# Fitting a nanobody to a thiamine biosynthesis protein

This site on a thiamine biosynthesis protein poses a mixed chemical problem. Its strands expose hydrophobic side chains, bordered by amides and acids, so a binder must cover an oily patch while satisfying the polar groups around it. Both the structures and each change's effect on binding are computed, not measured.

Target sequence: MKITLNDEPFECPEAMTVETLLNQINRFQPGTALAINQTIIPHATWSQHQVQDGDDILLFQAIAGG

Starting nanobody: EVQLVESGGGLVQPGGSLRLSCAASGFTFNSYIIIGWVRRAPGKGEELVAYLRLRNGRTDYADSVKGRFTISADISKNTAYLQMNSLRVEDTAVYYCAKLAGISEGGDDHWGQGTLVTVSS

Computed backbone of the complex, before any changes:
């Protein structure tokens, strides 16, 4: 299954949820937010939201200030 | 070494305005950067409020803030902004500046204290 992650091609080897995807890429952490196909996906739904072939995912991480 | 430092939060009455700033260090704003604002209200998860794609100036906003908030950047100052108008009580949250986590850009495993916005009469 092929998706776009932050404007880069990314291949998911199998069907998975948003939460599983974020864990695999080590991005499941506080301060993480995402939009799929220009729709913001609430954190509470990540464990149930299935990633679809061709999804356009924007993943944001808050970065600590000095 | 990469840092984004948020400022400009405070206490404001409903209908008021604030401008948040996000000063970047350790990297330079360039055409590969997408900057976003994420907020966390008490007892709620993170919500992406707005993002700005520097390559072409494209922006998008959460439906809850469309028409009231404006994201922008000043490349010469390496700083992004969030102009918040017509503030409502439900906009009360800690606001965090975020950059897009890319493979070549590397993710940061931590996040800062953010800047608190309290909308209350």

Numbering runs sequentially along each chain, not by an antibody scheme. At the start, binder I34, L48, Y51, A98 and L100 surround target F60, binder R53 pairs with target D7, and the CDR3 backbone hydrogen-bonds to target L59 and Q61. Each trial makes swaps in the running best, initially this nanobody.

## CDR3 and the target's strand edge

Trial 1. What A101Y/D109G does to predicted binding is leave it about as is. The CDR3 tyrosine reaches target R27 and keeps touching Q61, but its backbone bond to target L59 disappears. New loop bonds to target R27 and Q29 may compensate.

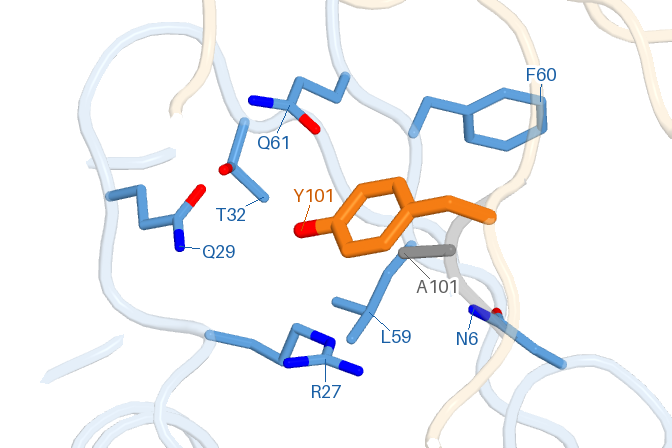
A101Y near target N6, R27, L59 and Q61, with the old side chain gray, the new one orange and target residues blue. Here and below, any dashes link polar atoms that lie close in one sampled model; the text goes by what most predictions agree on, which may be fewer bonds.

Trial 2. Predicted affinity following R58K/L100N turns out essentially unchanged. In CDR3, asparagine gives up leucine's hydrophobic contacts with target L58 and F60, while the CDR2 lysine only grazes target Q38. A new salt bridge from binder R55 to target D7 may offset the loss.

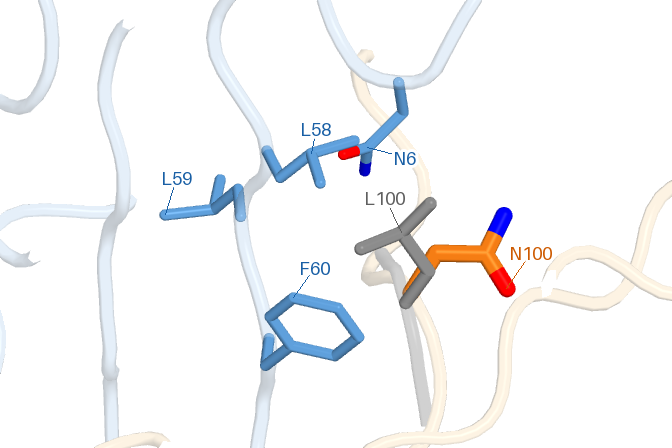
L100N beside target N6, L58, L59 and F60.

Trial 3. Variant G102P/G106P, modelled against the target, shows no real change in affinity. Prolines restrict a loop's backbone, and here binder P102 and I103 gain backbone bonds to target R27 while binder A101 loses its bond to target L59, apparently an even trade.

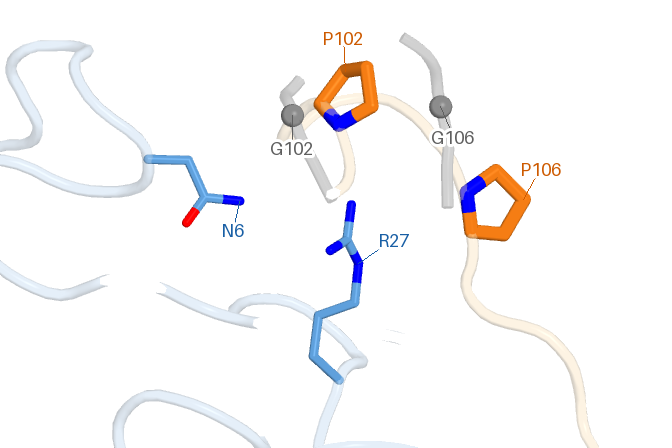
G102P and G106P with target N6 and R27.

Trial 4. In the R53G/A98V variant, predicted recognition of the target is poorer. Glycine removes the charge that pairs with target D7, and valine adds bulk beside target F60. Either could hurt, but the variant cannot be placed reliably, so its contacts are unknown.

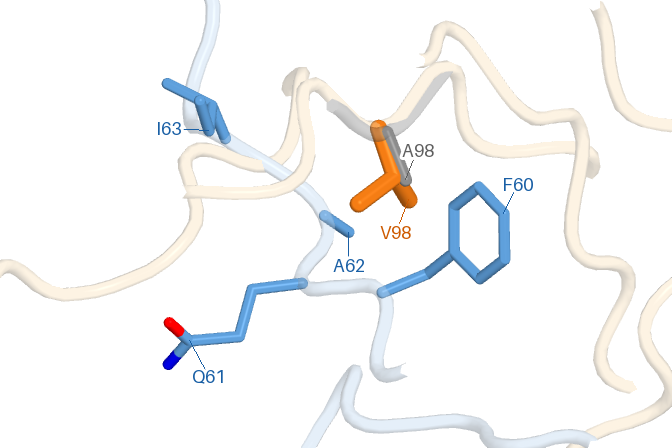
A98V laid onto the earlier design's pose, near target F60, Q61, A62 and I63.

Trial 5. G102P/G106P/D109G is predicted to leave binding much as it is. The nanobody shifts: its I103 and S104 gain hydrogen bonds to target R27 and E8, respectively, while the backbone bond to target L59 and some framework packing disappear.

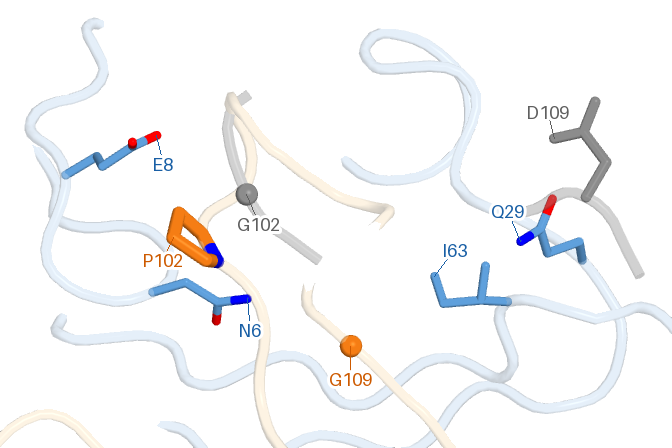
G102P and D109G with target N6, E8, Q29 and I63.

## Around target L58 and F60

Trial 6. Computed affinity following I34L/D108N turns out lower. Beforehand, I34 in CDR1 rests on target F60 and the binder's D108 backbone bonds to target Q61. Leucine changes the branching and asparagine removes a charge, but without a trustworthy pose the cause stays open.

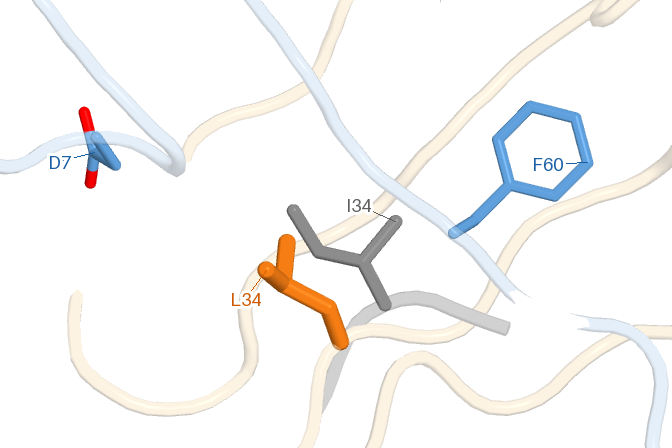
I34L near target D7 and F60.

Trial 7. Variant L100V/D109E shows no appreciable change in modelled affinity. The smaller valine keeps leucine's contacts with target N6, L58 and F60. Glutamate finds no steady partner, but aspartate only brushes target Q29, so there is probably little to lose.

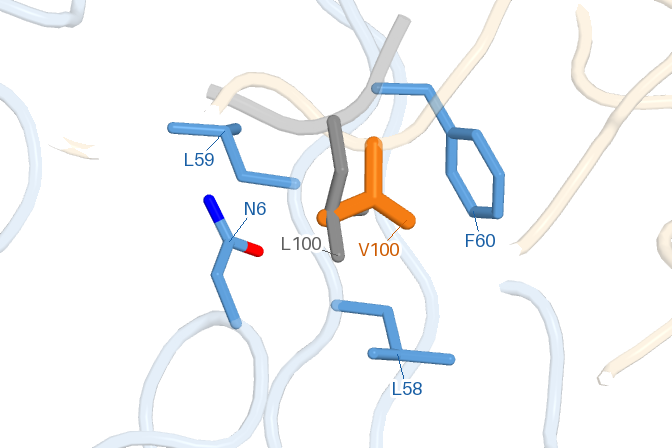
L100V beside target N6, L58, L59 and F60.

Trial 8. In the I34A/R58S variant, predicted recognition is better. Alanine still touches target F60, and serine lightly meets target Q38 where arginine has no stable contact. Less bulk may let the surfaces settle together, though neither swap can be credited alone. This variant replaces the start as the running best.

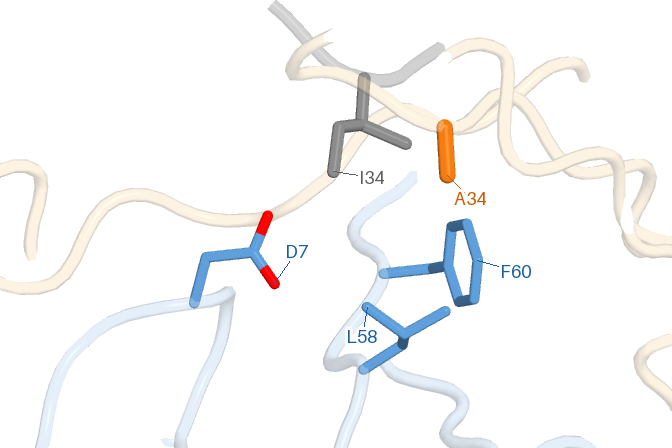
I34A near target D7, L58 and F60.

Trial 9. What L100N/G106P does to predicted binding is strengthen it. Asparagine sheds leucine's packing and proline loses glycine's backbone bond to target R27, but binder A34 now reaches target L58 and binder E105 bonds to R27 instead. Both swaps appear in earlier neutral combinations, suggesting that context matters. Both carry forward.

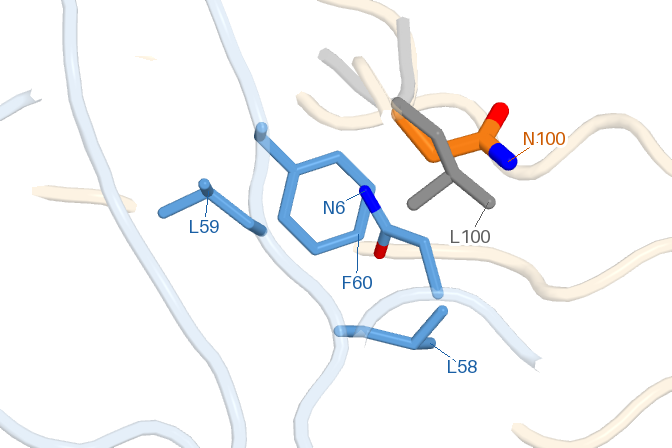
L100N with target N6, L58, L59 and F60.

## CDR2 and the interface rim

Trial 10. Predicted affinity following A50S/Y51L turns out lower. Binder Y51 spans target A35, Q38, I40, L58 and F60 and hydrogen-bonds to the Q38 backbone; leucine retains only F60. Framework position 50 just skims target I40 either way, so losing the ring and hydroxyl is the likelier cause.

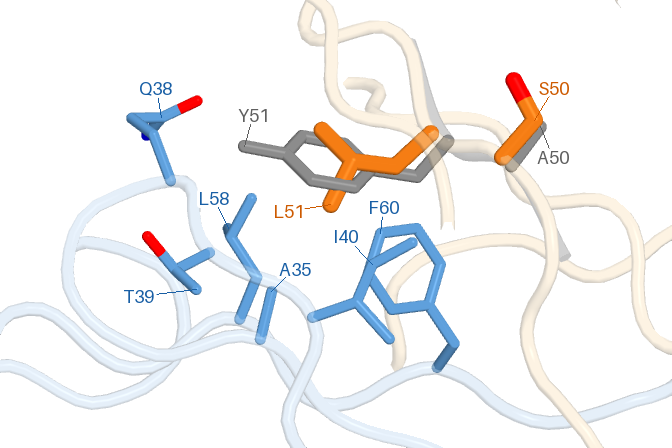
Y51L and A50S facing target A35, Q38, I40, L58 and F60.

Trial 11. Variant S58Y/D108I, modelled against the target, has about the same affinity. Tyrosine rests against target Q38, while isoleucine exchanges aspartate's hydrogen bond to the target A64 backbone for contact with Q61 and I63. The extra packing may merely repay that lost bond.

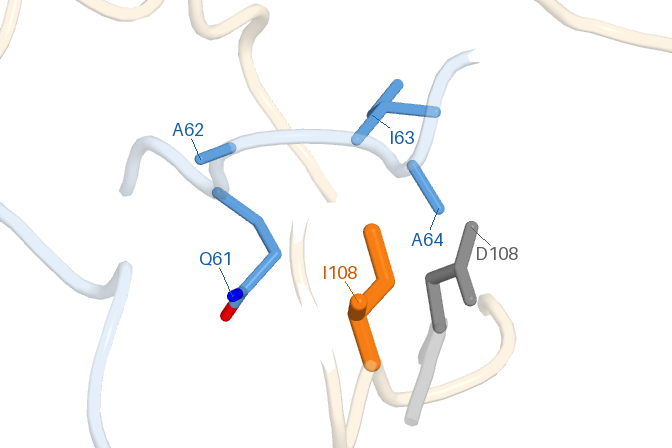
D108I beside target Q61, A62, I63 and A64.

Trial 12. In the Y51K/R53Y/E105A variant, predicted recognition is far poorer. No dependable pose emerges. Plausibly, lysine suits the hydrophobic patch badly, and tyrosine cannot replace arginine's salt bridges to target D7 and D56. Binder E105 bonds to target R27 through its backbone, which alanine could in principle preserve.

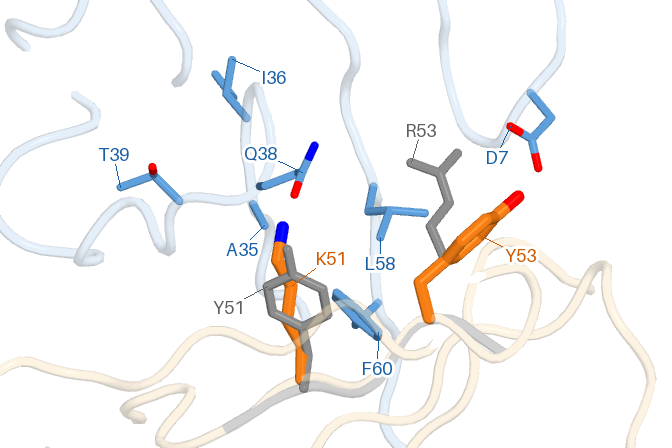
Y51K and R53Y laid onto the earlier design's pose, near target D7, Q38, L58 and F60.

## The binder's loops across the target sheet

Trial 13. What Y32G/A101Y/G102P does to modelled binding is strengthen it. Binder Y101 lies against target Q61 and I63, keeping the backbone bond to N6 but losing that to L59. Binder G32 and P102 make only glancing contacts. A101Y and G102P each appear in earlier neutral trials, so the gain may depend on the combination. All three join the running best.

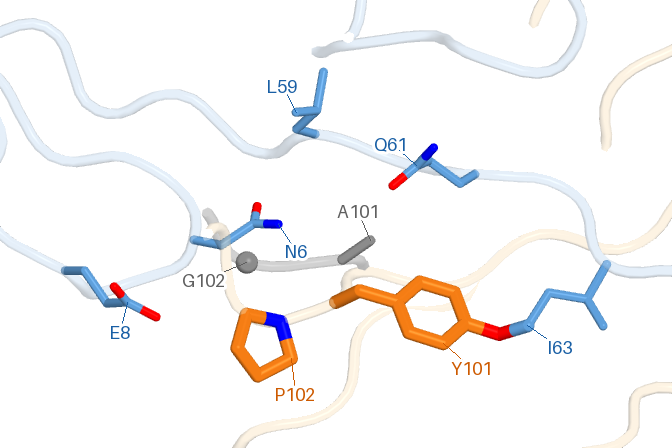
A101Y and G102P with target N6, E8, L59, Q61 and I63.

Trial 14. Expected affinity following L54F/D109G turns out about unchanged. Neither binder position holds a steady target contact before or after, which probably explains the indifference, although binder E105 loses its backbone bond to target R27.

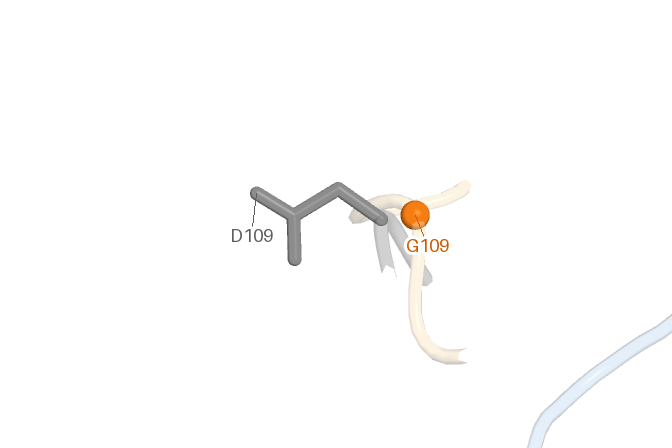
D109G, with no target residue close enough to draw.

Trial 15. Variant I35D/A98W/K99L shows a large loss in predicted affinity. Tryptophan touches more of the target than alanine, adding G31 and F60, yet binder position 99 loses its backbone pairing with target Q61. The bulky ring may displace CDR3, and a charge replacing binder I35 may disturb the fold.

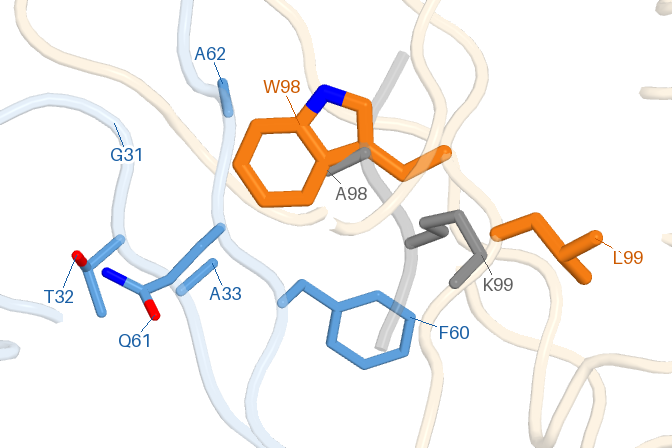
A98W and K99L near target G31, F60, Q61 and A62.

Trial 16. In the R53H/N100Q variant, computed recognition is far poorer. Histidine, shorter and mostly neutral, hydrogen-bonds to target D7 but loses arginine's salt bridges to D7 and D56. Glutamine leaves target L58 and bonds to N6 and D7. Neutral hydrogen bonds seem a poor substitute for charge pairing here.

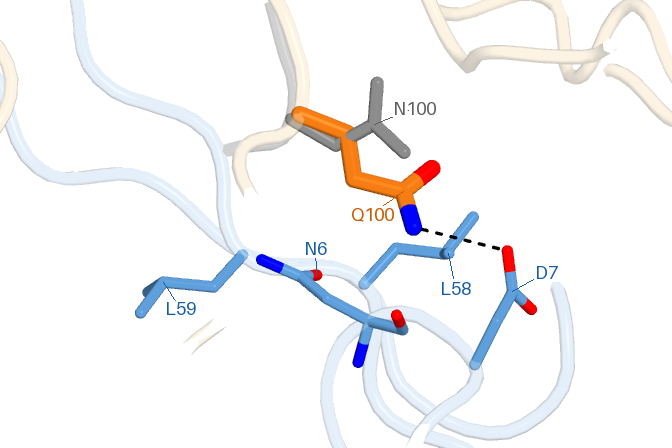
N100Q beside target N6, D7, L58 and L59.

Trial 17. A34V/S58R is predicted to weaken binding greatly. Valine keeps alanine's contacts with target L58 and F60, and arginine keeps serine's with Q38, so direct contacts do not explain it. Added bulk may disturb neighbors: binder R53 loses target D56, and binder D60 loses target T39.

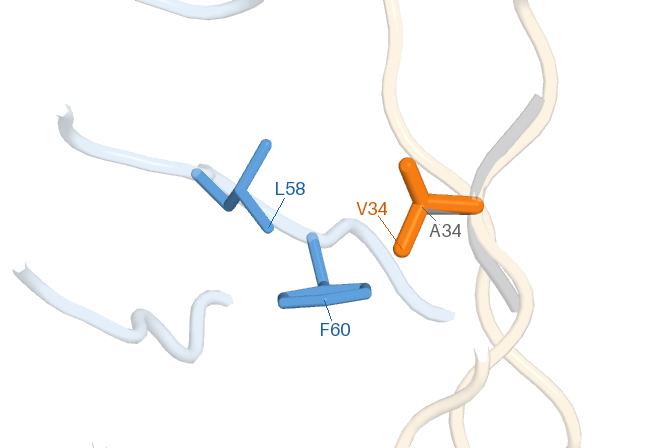
A34V against target L58 and F60.

Trial 18. Predicted affinity following Y51V/K99W/N100V turns out far lower. Binder V51 keeps target I40 and F60 but loses A35, Q38 and L58. Binder W99 and V100 add packing, and the backbone bond to target Q61 survives, making the missing tyrosine a likely contributor.

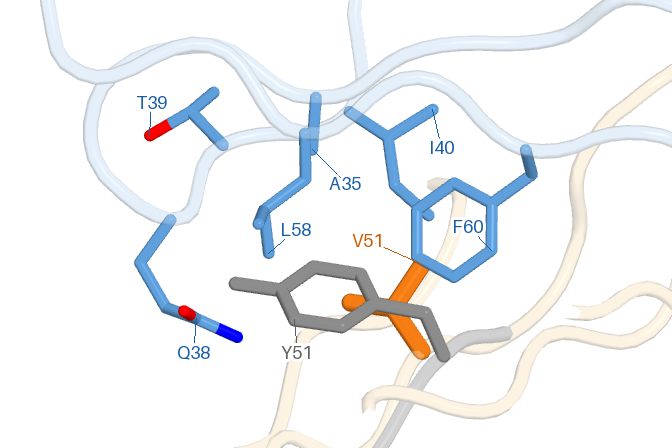
Y51V facing target A35, Q38, I40, L58 and F60.

## What this target wants

The overall best comes from trial 13 and carries Y32G/I34A/R58S/L100N/A101Y/G102P/G106P. It is predicted to bind far better than the start, with moderate confidence in the modelled interface.

Final sequence: EVQLVESGGGLVQPGGSLRLSCAASGFTFNSGIAIGWVRRAPGKGEELVAYLRLRNGSTDYADSVKGRFTISADISKNTAYLQMNSLRVEDTAVYYCAKNYPISEPGDDHWGQGTLVTVSS

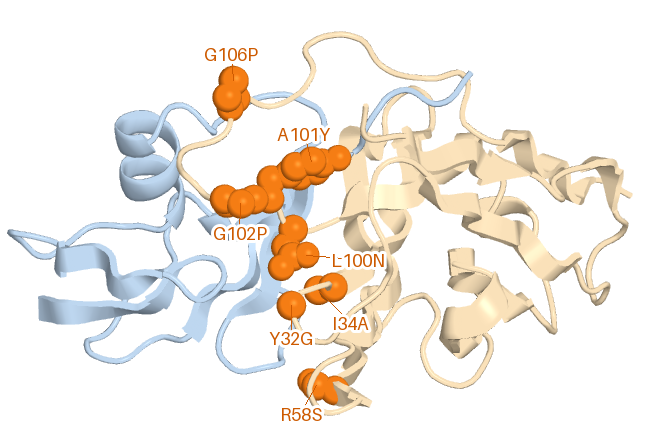
The whole final complex, with the target pale blue, the binder pale orange and side chains that differ from the start as orange spheres.

The predictions favor a binder with tyrosine at 51 covering target L58 and F60, supported by hydrophobic L48, and arginine at 53 pairing with target D7 and D56. They favor alanine at 34 together with a neutral residue such as serine at 58. In CDR3, they favor a small residue at 98, backbone pairing between 99 and target Q61, and N100 and Y101 combined with prolines at 102 and 106. Binder position 109 appears tolerant.

Because the swaps come in groups, these preferences are inferences. The predictions argue against removing the ring at 51 or the charge at 53, and against crowding 34 or 98, even when a variant gains other contacts in exchange.